# Minibinder design against a Gemmatimonadota DSP-PTPase/NAD+ kinase protein

The target was the DSP-PTPase phosphatase fused to NAD+ kinase domain-containing protein from a Gemmatimonadota bacterium, possibly just one domain of it.

Target sequence: MSLLESIQGATNAALPLPWLATAGQPSAEMFTAAKASGVTAVIDLRDPMEPRSFDEAATLAELGIEYVNIPVNSGALSTELLERILAAVRAHADTPTILHCASANRVGGALIPYFIIDKGMDEQAAIDAAMAVGLRSAELMEWGLAYARAHG

Starting binder: MSEAERARAEKRERLVELLKRLHDWLVRQYVEANKGSDDFGPLVEALTEFAKENLRASLGAPIEEDEEAVEWLRGEVIKIYKEARREYLRRAA

Predicted starting complex, target first:
């Protein structure tokens, strides 16, 4: 079972990089399949106050998968927040990793600077890749582009 | 114009540009999935509401200039749909 197949069915499930699967909220069962597919890390961009159907941290701890929660909400989009997300993504590069939020919208926005700075994509290509991931917010797009322009 | 009004207008302009890029991408996906259907009214209405929601989330309650921007984006959606549909049908012939 491939990395992408393990989370197939989660909202906007995609594989923007061979080692990085992205999606909205995976189920607990999907995390079990992801472990079997070699996933070693999950980066969760949900805010702790968002509704939760299961204890994701506990689930991943039982599976031996690293869990990183870097909360993103629209009222607090900062340069520092984006730097934390990029650092986490970079720290897990080339190892099977899941990056998710509720619908992959925030994930798409945060990946724009990674695509531009780390992967060398031009802005249009990075926007297209982010939209394929699930980006649907102009404000999140602006957040990612502004960072890339200031730091690229 | 006040400083607040100027700041809102500048932010609106940036968001409208990004919304056009979002719309262009979504339209092209829809044309491919719908095999160039000429029944695109529902898509236009959905993307118009999408633009309203995006602008309201960032700018707050709409003012006339925000509504004018939404109407402009609606026209752009119709234009890009017709172009993308023409290209699709040419390939399919």
């Amino acid at each position: 079972m491939s990395l992408l197949e393990s989370i197939q069915g989660a909202t906007n499930a995609a594989l923007p990089l061979p080692w990085l699967a992205t999606a909205g909220q995976p189920s607990a069962e999907m995390f079990t399949a992801a472990k079997a597919s070699g996933v070693t890390a999950v980066i969760d961009l949900r805010d702790p106050m968002e509704p939760r159907s299961f204890d994701e941290a506990a689930t991943l701890a039982e599976l031996g998968i690293e869990y990183v929660n870097i909360p993103v909400n629209s009222g607090a989009l900062s340069t520092e927040l984006l730097e934390r997300i990029l650092a986490a993504v970079r720290a897990h590069a080339d190892t099977p990793t899941i990056l998710h939020c509720a619908s992959a919208n925030r994930v798409g926005g945060a990946l724009i600077p990674y695509f531009i700075i780390d992967k060398g994509m031009d802005e249009q290509a990075a926007i297209d890749a982010a939209m394929a991931v699930g980006l649907r917010s102009a404000e999140l797009m602006e957040w990612g582009l502004a960072y890339a322009r200031a730091h690229g | 114009m006040s400083e607040a009004e100027r700041a809102r207008a500048e932010k609106r302009e940036r968001l409208v540009e990004l919304l056009k890029r979002l719309h262009d991408w979504l339209v092209r996906q829809y044309v491919e999935a719908n095999k160039g259907s000429d029944d695109f009214g529902p898509l236009v209405e959905a993307l118009t509401e999408f633009a309203k929601e995006n602008l309201r989330a960032s700018l707050g309650a709409p003012i006339e200039e925000d509504e004018e921007a939404v109407e402009w984006l609606r026209g752009e959606v119709i234009k890009i749909y017709k172009e993308a549909r023409r290209e699709y049908l040419r390939r399919a012939a």

All structures, and all judgments of whether a mutation helped, hurt or preserved binding, were computed rather than measured.

## 1. L22F+F50R

Status of L22F+F50R: predicted affinity fell far below the baseline, the best design so far and here the starting binder. Binder L22, in helix 1, had rested against target M131, R136, A138 and M141, and binder F50, in helix 2, against target R136. The variant could not be placed reliably on the target. Crowding at 22 or repulsion between the arginines were both possible causes.

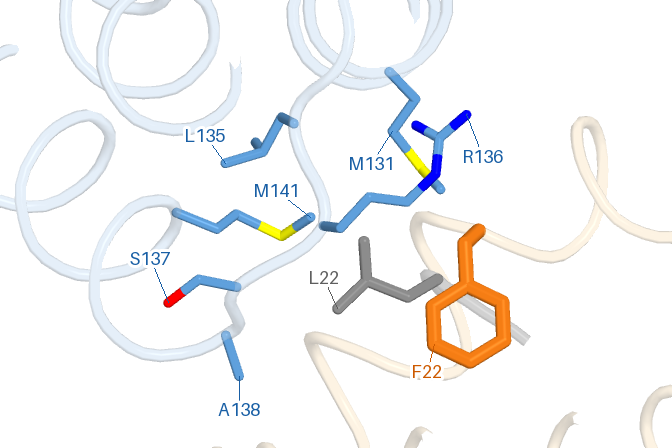
L22F laid onto the baseline pose near target M131, R136, A138 and M141, with the old side chain gray, the new one orange and target residues blue. In every panel, a dashed line is a polar contact in that particular model; only those that persist from model to model count as bonds in the text.

## 2. W25L+F50M

With W25L+F50M, affinity was expected to drop sharply. In binder helix 1, W25 had covered target D128, M131 and A132, whereas leucine reached only M131. Binder M50 kept the contact with target R136, but binder L22 lost target A138. The smaller footprint at 25 was a plausible cause, though the mutations were not separated.

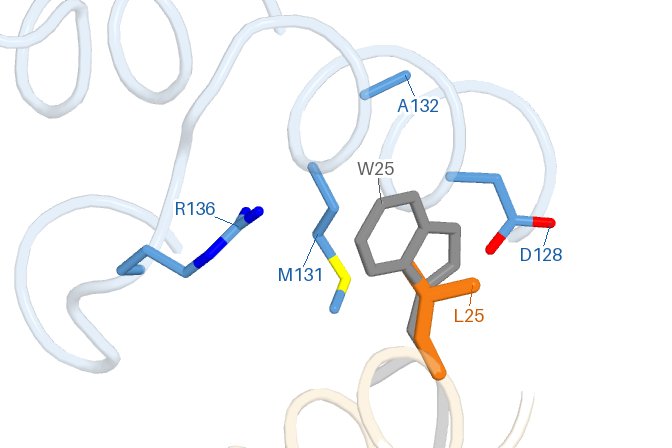
W25L beside target D128, M131, A132 and R136.

## 3. L18A+D24R

Following L18A+D24R, modelled affinity increased over the baseline. Alanine at binder position 18, in helix 1, still met target A138 and M141 but gave up E142. Neither residue at 24 touched the target consistently. Binder R14 and L15 gained packing against target E142 and E139 respectively, and binder R21 formed a salt bridge with target E123.

A smaller residue at 18 may have let the helix settle, while R24 may have suited the acidic target surface. Neither could be credited alone, and both entered the baseline.

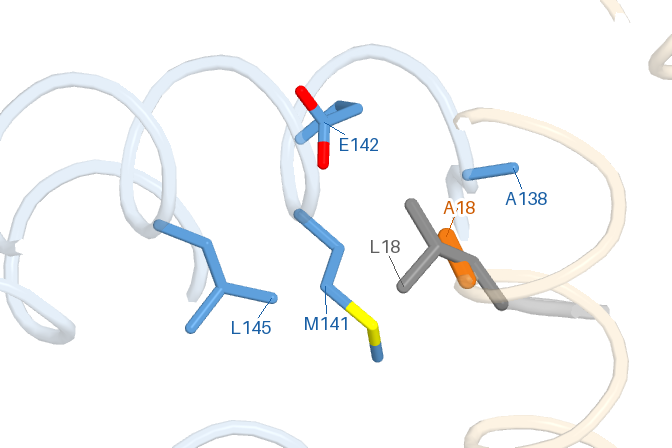
L18A beside target A138, M141, E142 and L145.

## 4. R21L

R21L gave a likely better binder than the baseline. Binder R21, in helix 1, had paired with target E123 but also lay near the like charge of target R149. Leucine gave up that salt bridge and kept the nonpolar contacts with target I127 and M141. Binder E17 and R28 gained salt bridges to target R149 and D128 respectively, and binder R24 hydrogen-bonded to target Q124.

Removing the repulsion while still covering the hydrophobic patch probably explained the gain. R21L was carried forward.

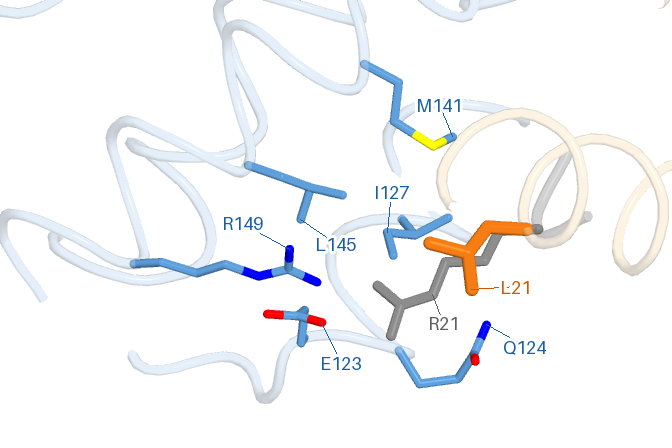
R21L beside target E123, I127, M141 and R149.

## 5. L15A

Variant L15A was predicted to lower affinity. Binder L15, in helix 1, had lain against target A138 and E139, while alanine only grazed A138. Despite new contacts with the target's R136–S137 loop, binder K11 lost its salt bridge to target E139, and binder L19 and R24 lost their contacts. Alanine seemed too short to support this end of the interface.

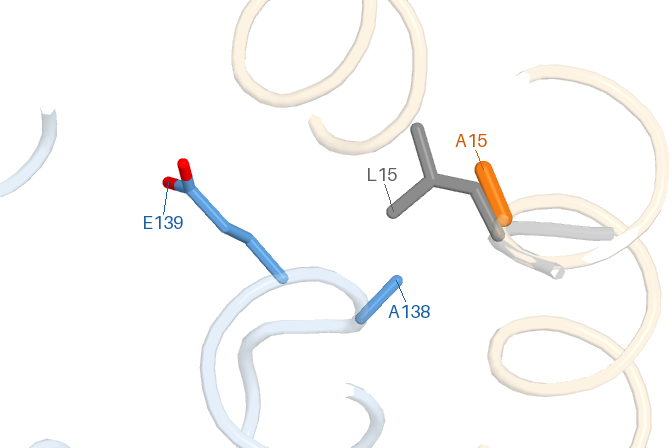
L15A beside target A138 and E139.

## 6. L22T

Had the binder taken on L22T, the expected result would have been weaker binding. Threonine kept target M131 and M141 but no longer reached R136 or A138. Binder N54 also lost its packing against target A138, and binder R24 its hydrogen bond. A short, partly polar side chain probably underfilled the site.

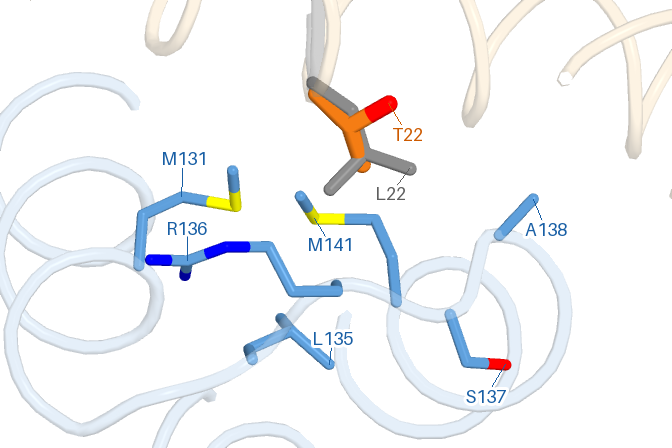
L22T among target M131, R136, A138 and M141.

## 7. R24K+L26N

Status of R24K+L26N: computed affinity was lower than the baseline's. In binder helix 1, K24 did not retain the arginine's hydrogen bond to target Q124, and N26 only brushed target M131, which leucine had leaned on. Asparagine is a poor partner for methionine and favors helices less than leucine, but either mutation could have contributed.

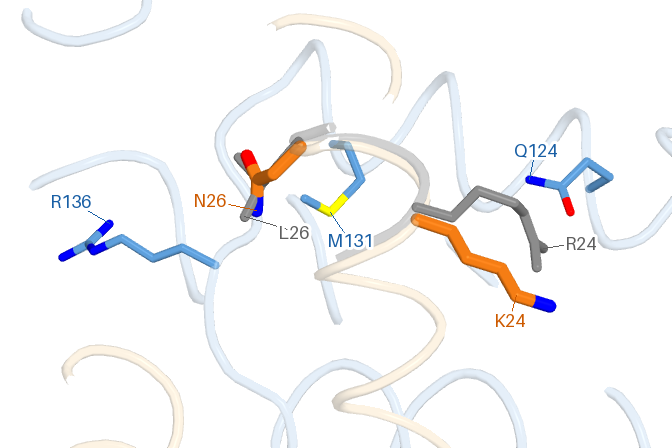
R24K+L26N near target Q124, M131 and R136.

## 8. L15W

With L15W, affinity was expected to decrease greatly. Tryptophan met target A138 and E139, as leucine had, but its neighbors rearranged. Binder K11 switched its salt bridge from target E139 to E142, and binder A18 and L22 picked up target E142 and S137 respectively. Binder N54 lost its packing and R24 its hydrogen bond. The bulky ring may have shifted the helix out of its preferred fit.

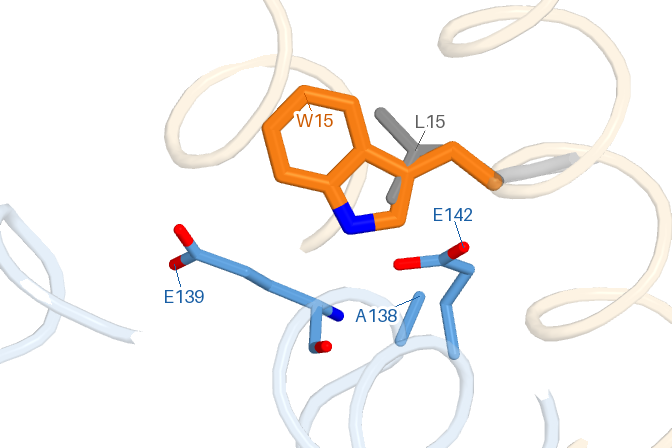
L15W beside target A138, E139 and E142.

## 9. L22F

Following L22F alone, modelled affinity fell far below the baseline. Phenylalanine kept target M131, R136 and M141 and added S137, but lost A138. Binder L26 came away from target M131, binder N54 stopped packing against target A138, and binder R24 lost its hydrogen bond. The rigid ring probably fitted poorly and pushed its neighbors off the surface.

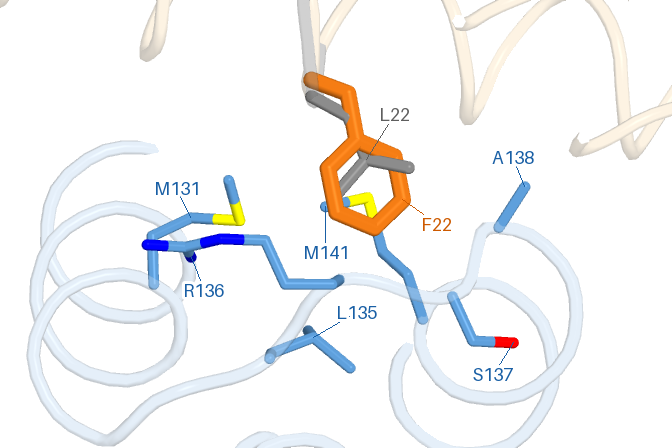
L22F among target M131, R136, S137, A138 and M141.

## 10. L15N

L15N gave what was likely a much poorer binder than the baseline. Asparagine replaced the leucine's packing with a hydrogen bond to the backbone of target E139. New contacts formed with the target's R136–S137 loop, but binder E17, L19 and R24 lost target R149, A138 and Q124 respectively. Together with L15A and L15W, this suggested that position 15 needed a medium-sized nonpolar side chain.

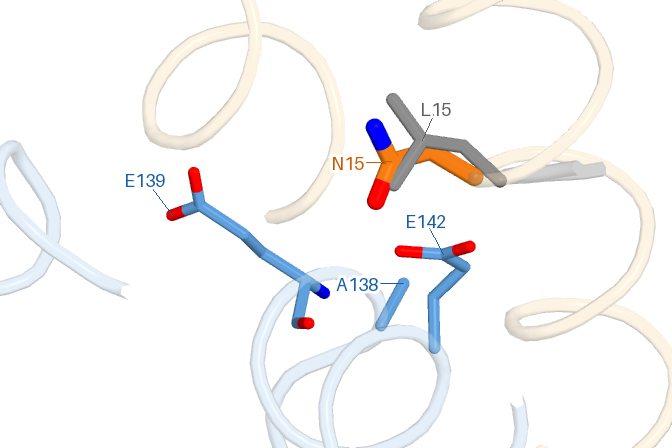
L15N beside target A138, E139 and E142.

## 11. L21V

Variant L21V was predicted to lower affinity severely. Valine still touched target I127 and M141, so the direct contacts did not explain the drop. However, the polar links from binder E17, R24 and R28 that had arrived with R21L all disappeared. Valine is shorter, β-branched and less comfortable in a helix, and it may have altered how helix 1 sat.

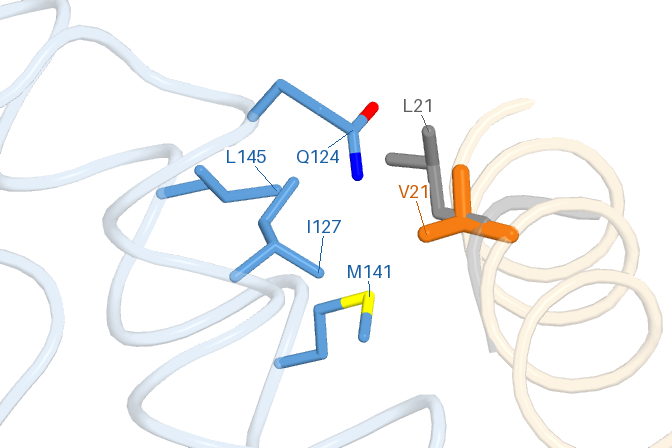
L21V beside target Q124, I127, M141 and L145.

## 12. W25I

Had the binder adopted W25I, a large loss of binding would have been expected. Tryptophan had spanned target D128, M131, A132 and R136. Isoleucine kept the first two and added I127, but left A132 and R136. Binder L22 also lost target R136, and binder R24 and R28 lost their polar links. As in the W25L variant, an aliphatic side chain seemed unable to replace the broad ring.

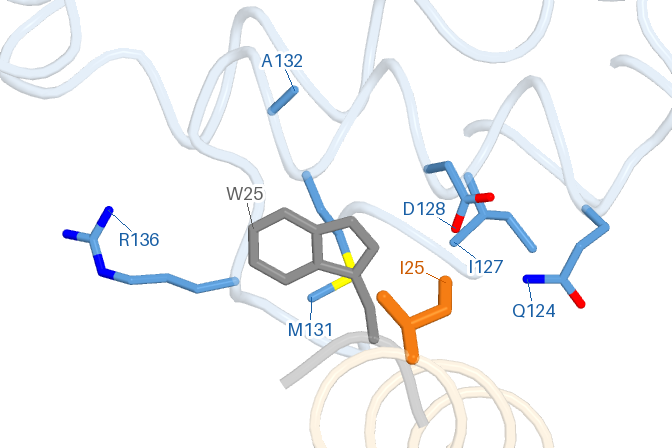
W25I near target I127, D128, M131, A132 and R136.

## 13. N54L

Status of N54L: predicted affinity was far below the baseline's. Binder N54, in helix 2, had sat against target A138 and hydrogen-bonded to its backbone. With leucine, no dependable arrangement of the complex emerged. Leucine is similar in size but has no amide, so it may have left a target backbone group without a partner.

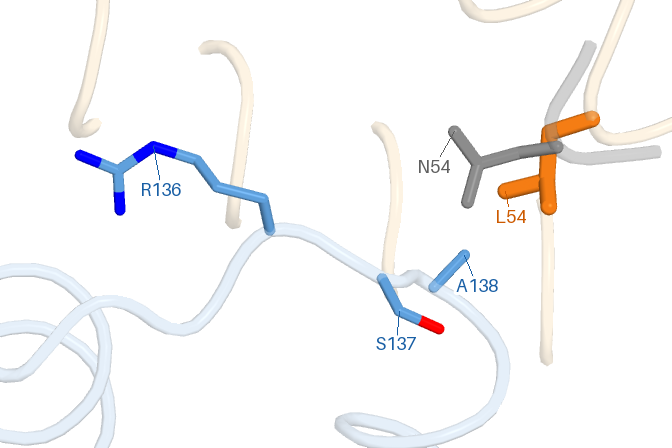
N54L laid onto the baseline pose beside target R136, S137 and A138.

## 14. N54I

With N54I, affinity was expected to fall steeply. Isoleucine likewise could not make the hydrogen bond to target A138, and the binder's placement was again uncertain. The same result from two differently shaped hydrophobic residues suggested that the polar amide mattered.

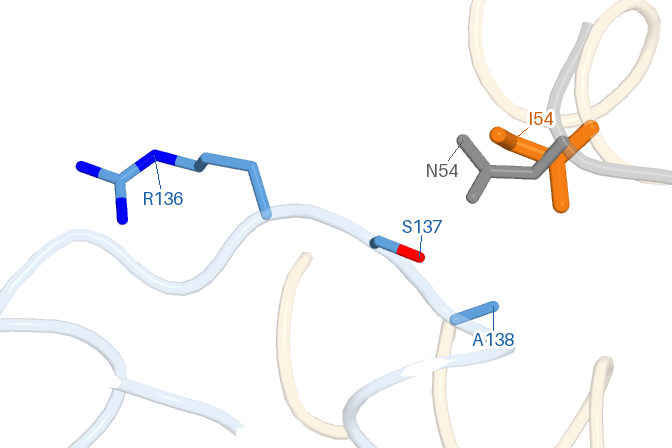
N54I laid onto the baseline pose beside target R136, S137 and A138.

## 15. L22M

Following L22M, modelled affinity rose above the baseline. Methionine kept target M131, R136, A138 and M141 and added S137. Its long, flexible chain probably followed the target loop without giving up A138, as threonine and phenylalanine both had. Binder R24 lost its hydrogen bond to target Q124 here too, so that bond appeared dispensable. L22M was kept.

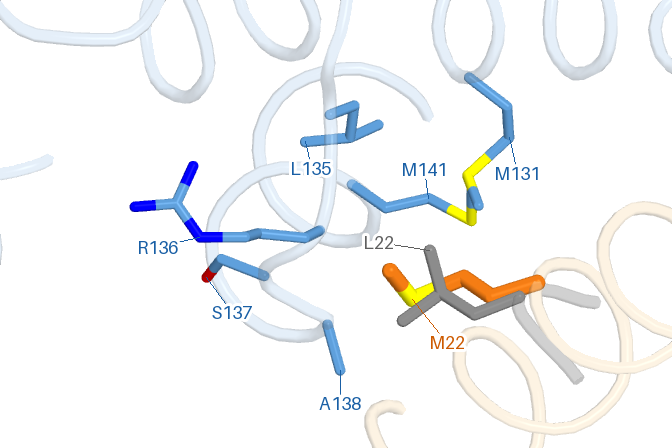
L22M among target M131, R136, S137, A138 and M141.

## Final design

The best design carried L18A+R21L+L22M+D24R. It had a confidently modelled interface and was predicted to bind far better than the starting binder.

Final binder: MSEAERARAEKRERLVEALKLMHRWLVRQYVEANKGSDDFGPLVEALTEFAKENLRASLGAPIEEDEEAVEWLRGEVIKIYKEARREYLRRAA

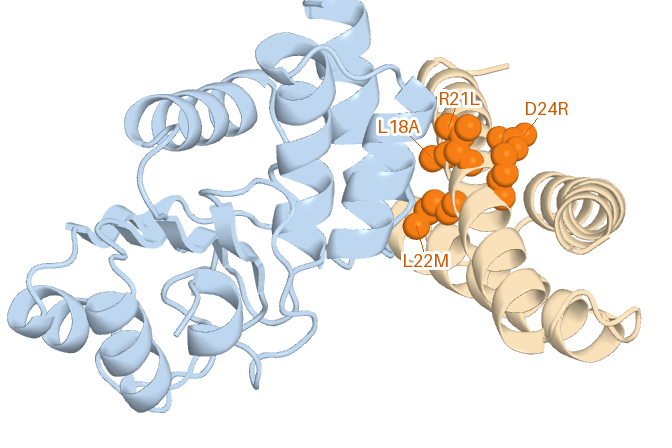
The whole final complex, with the target pale blue, the binder pale orange and side chains that differ from the start as orange spheres.

## What the target wanted from a binder

The predictions favored a nonpolar face on binder helix 1, laid over target I127, M131, A138 and M141. Methionine suited position 22 best, followed by leucine, while threonine and especially phenylalanine were disfavored. Position 25 preferred the broad ring of tryptophan to smaller aliphatic groups. Position 15 preferred leucine to smaller, larger or polar replacements. Position 21 also preferred leucine, both to valine and to an arginine that brought positive charge near target R149.

On binder helix 2, the predictions favored asparagine at 54, hydrogen-bonded to the backbone of target A138. Hydrophobic replacements there were ones to avoid.

Around this core, the final model paired binder K11, R14, E17 and R28 with the oppositely charged target E139, E142, R149 and D128, respectively, although none of these binder residues was mutated. Support for binder A18, R24, L26 and F50 came only from double mutants, so their individual contributions remained uncertain.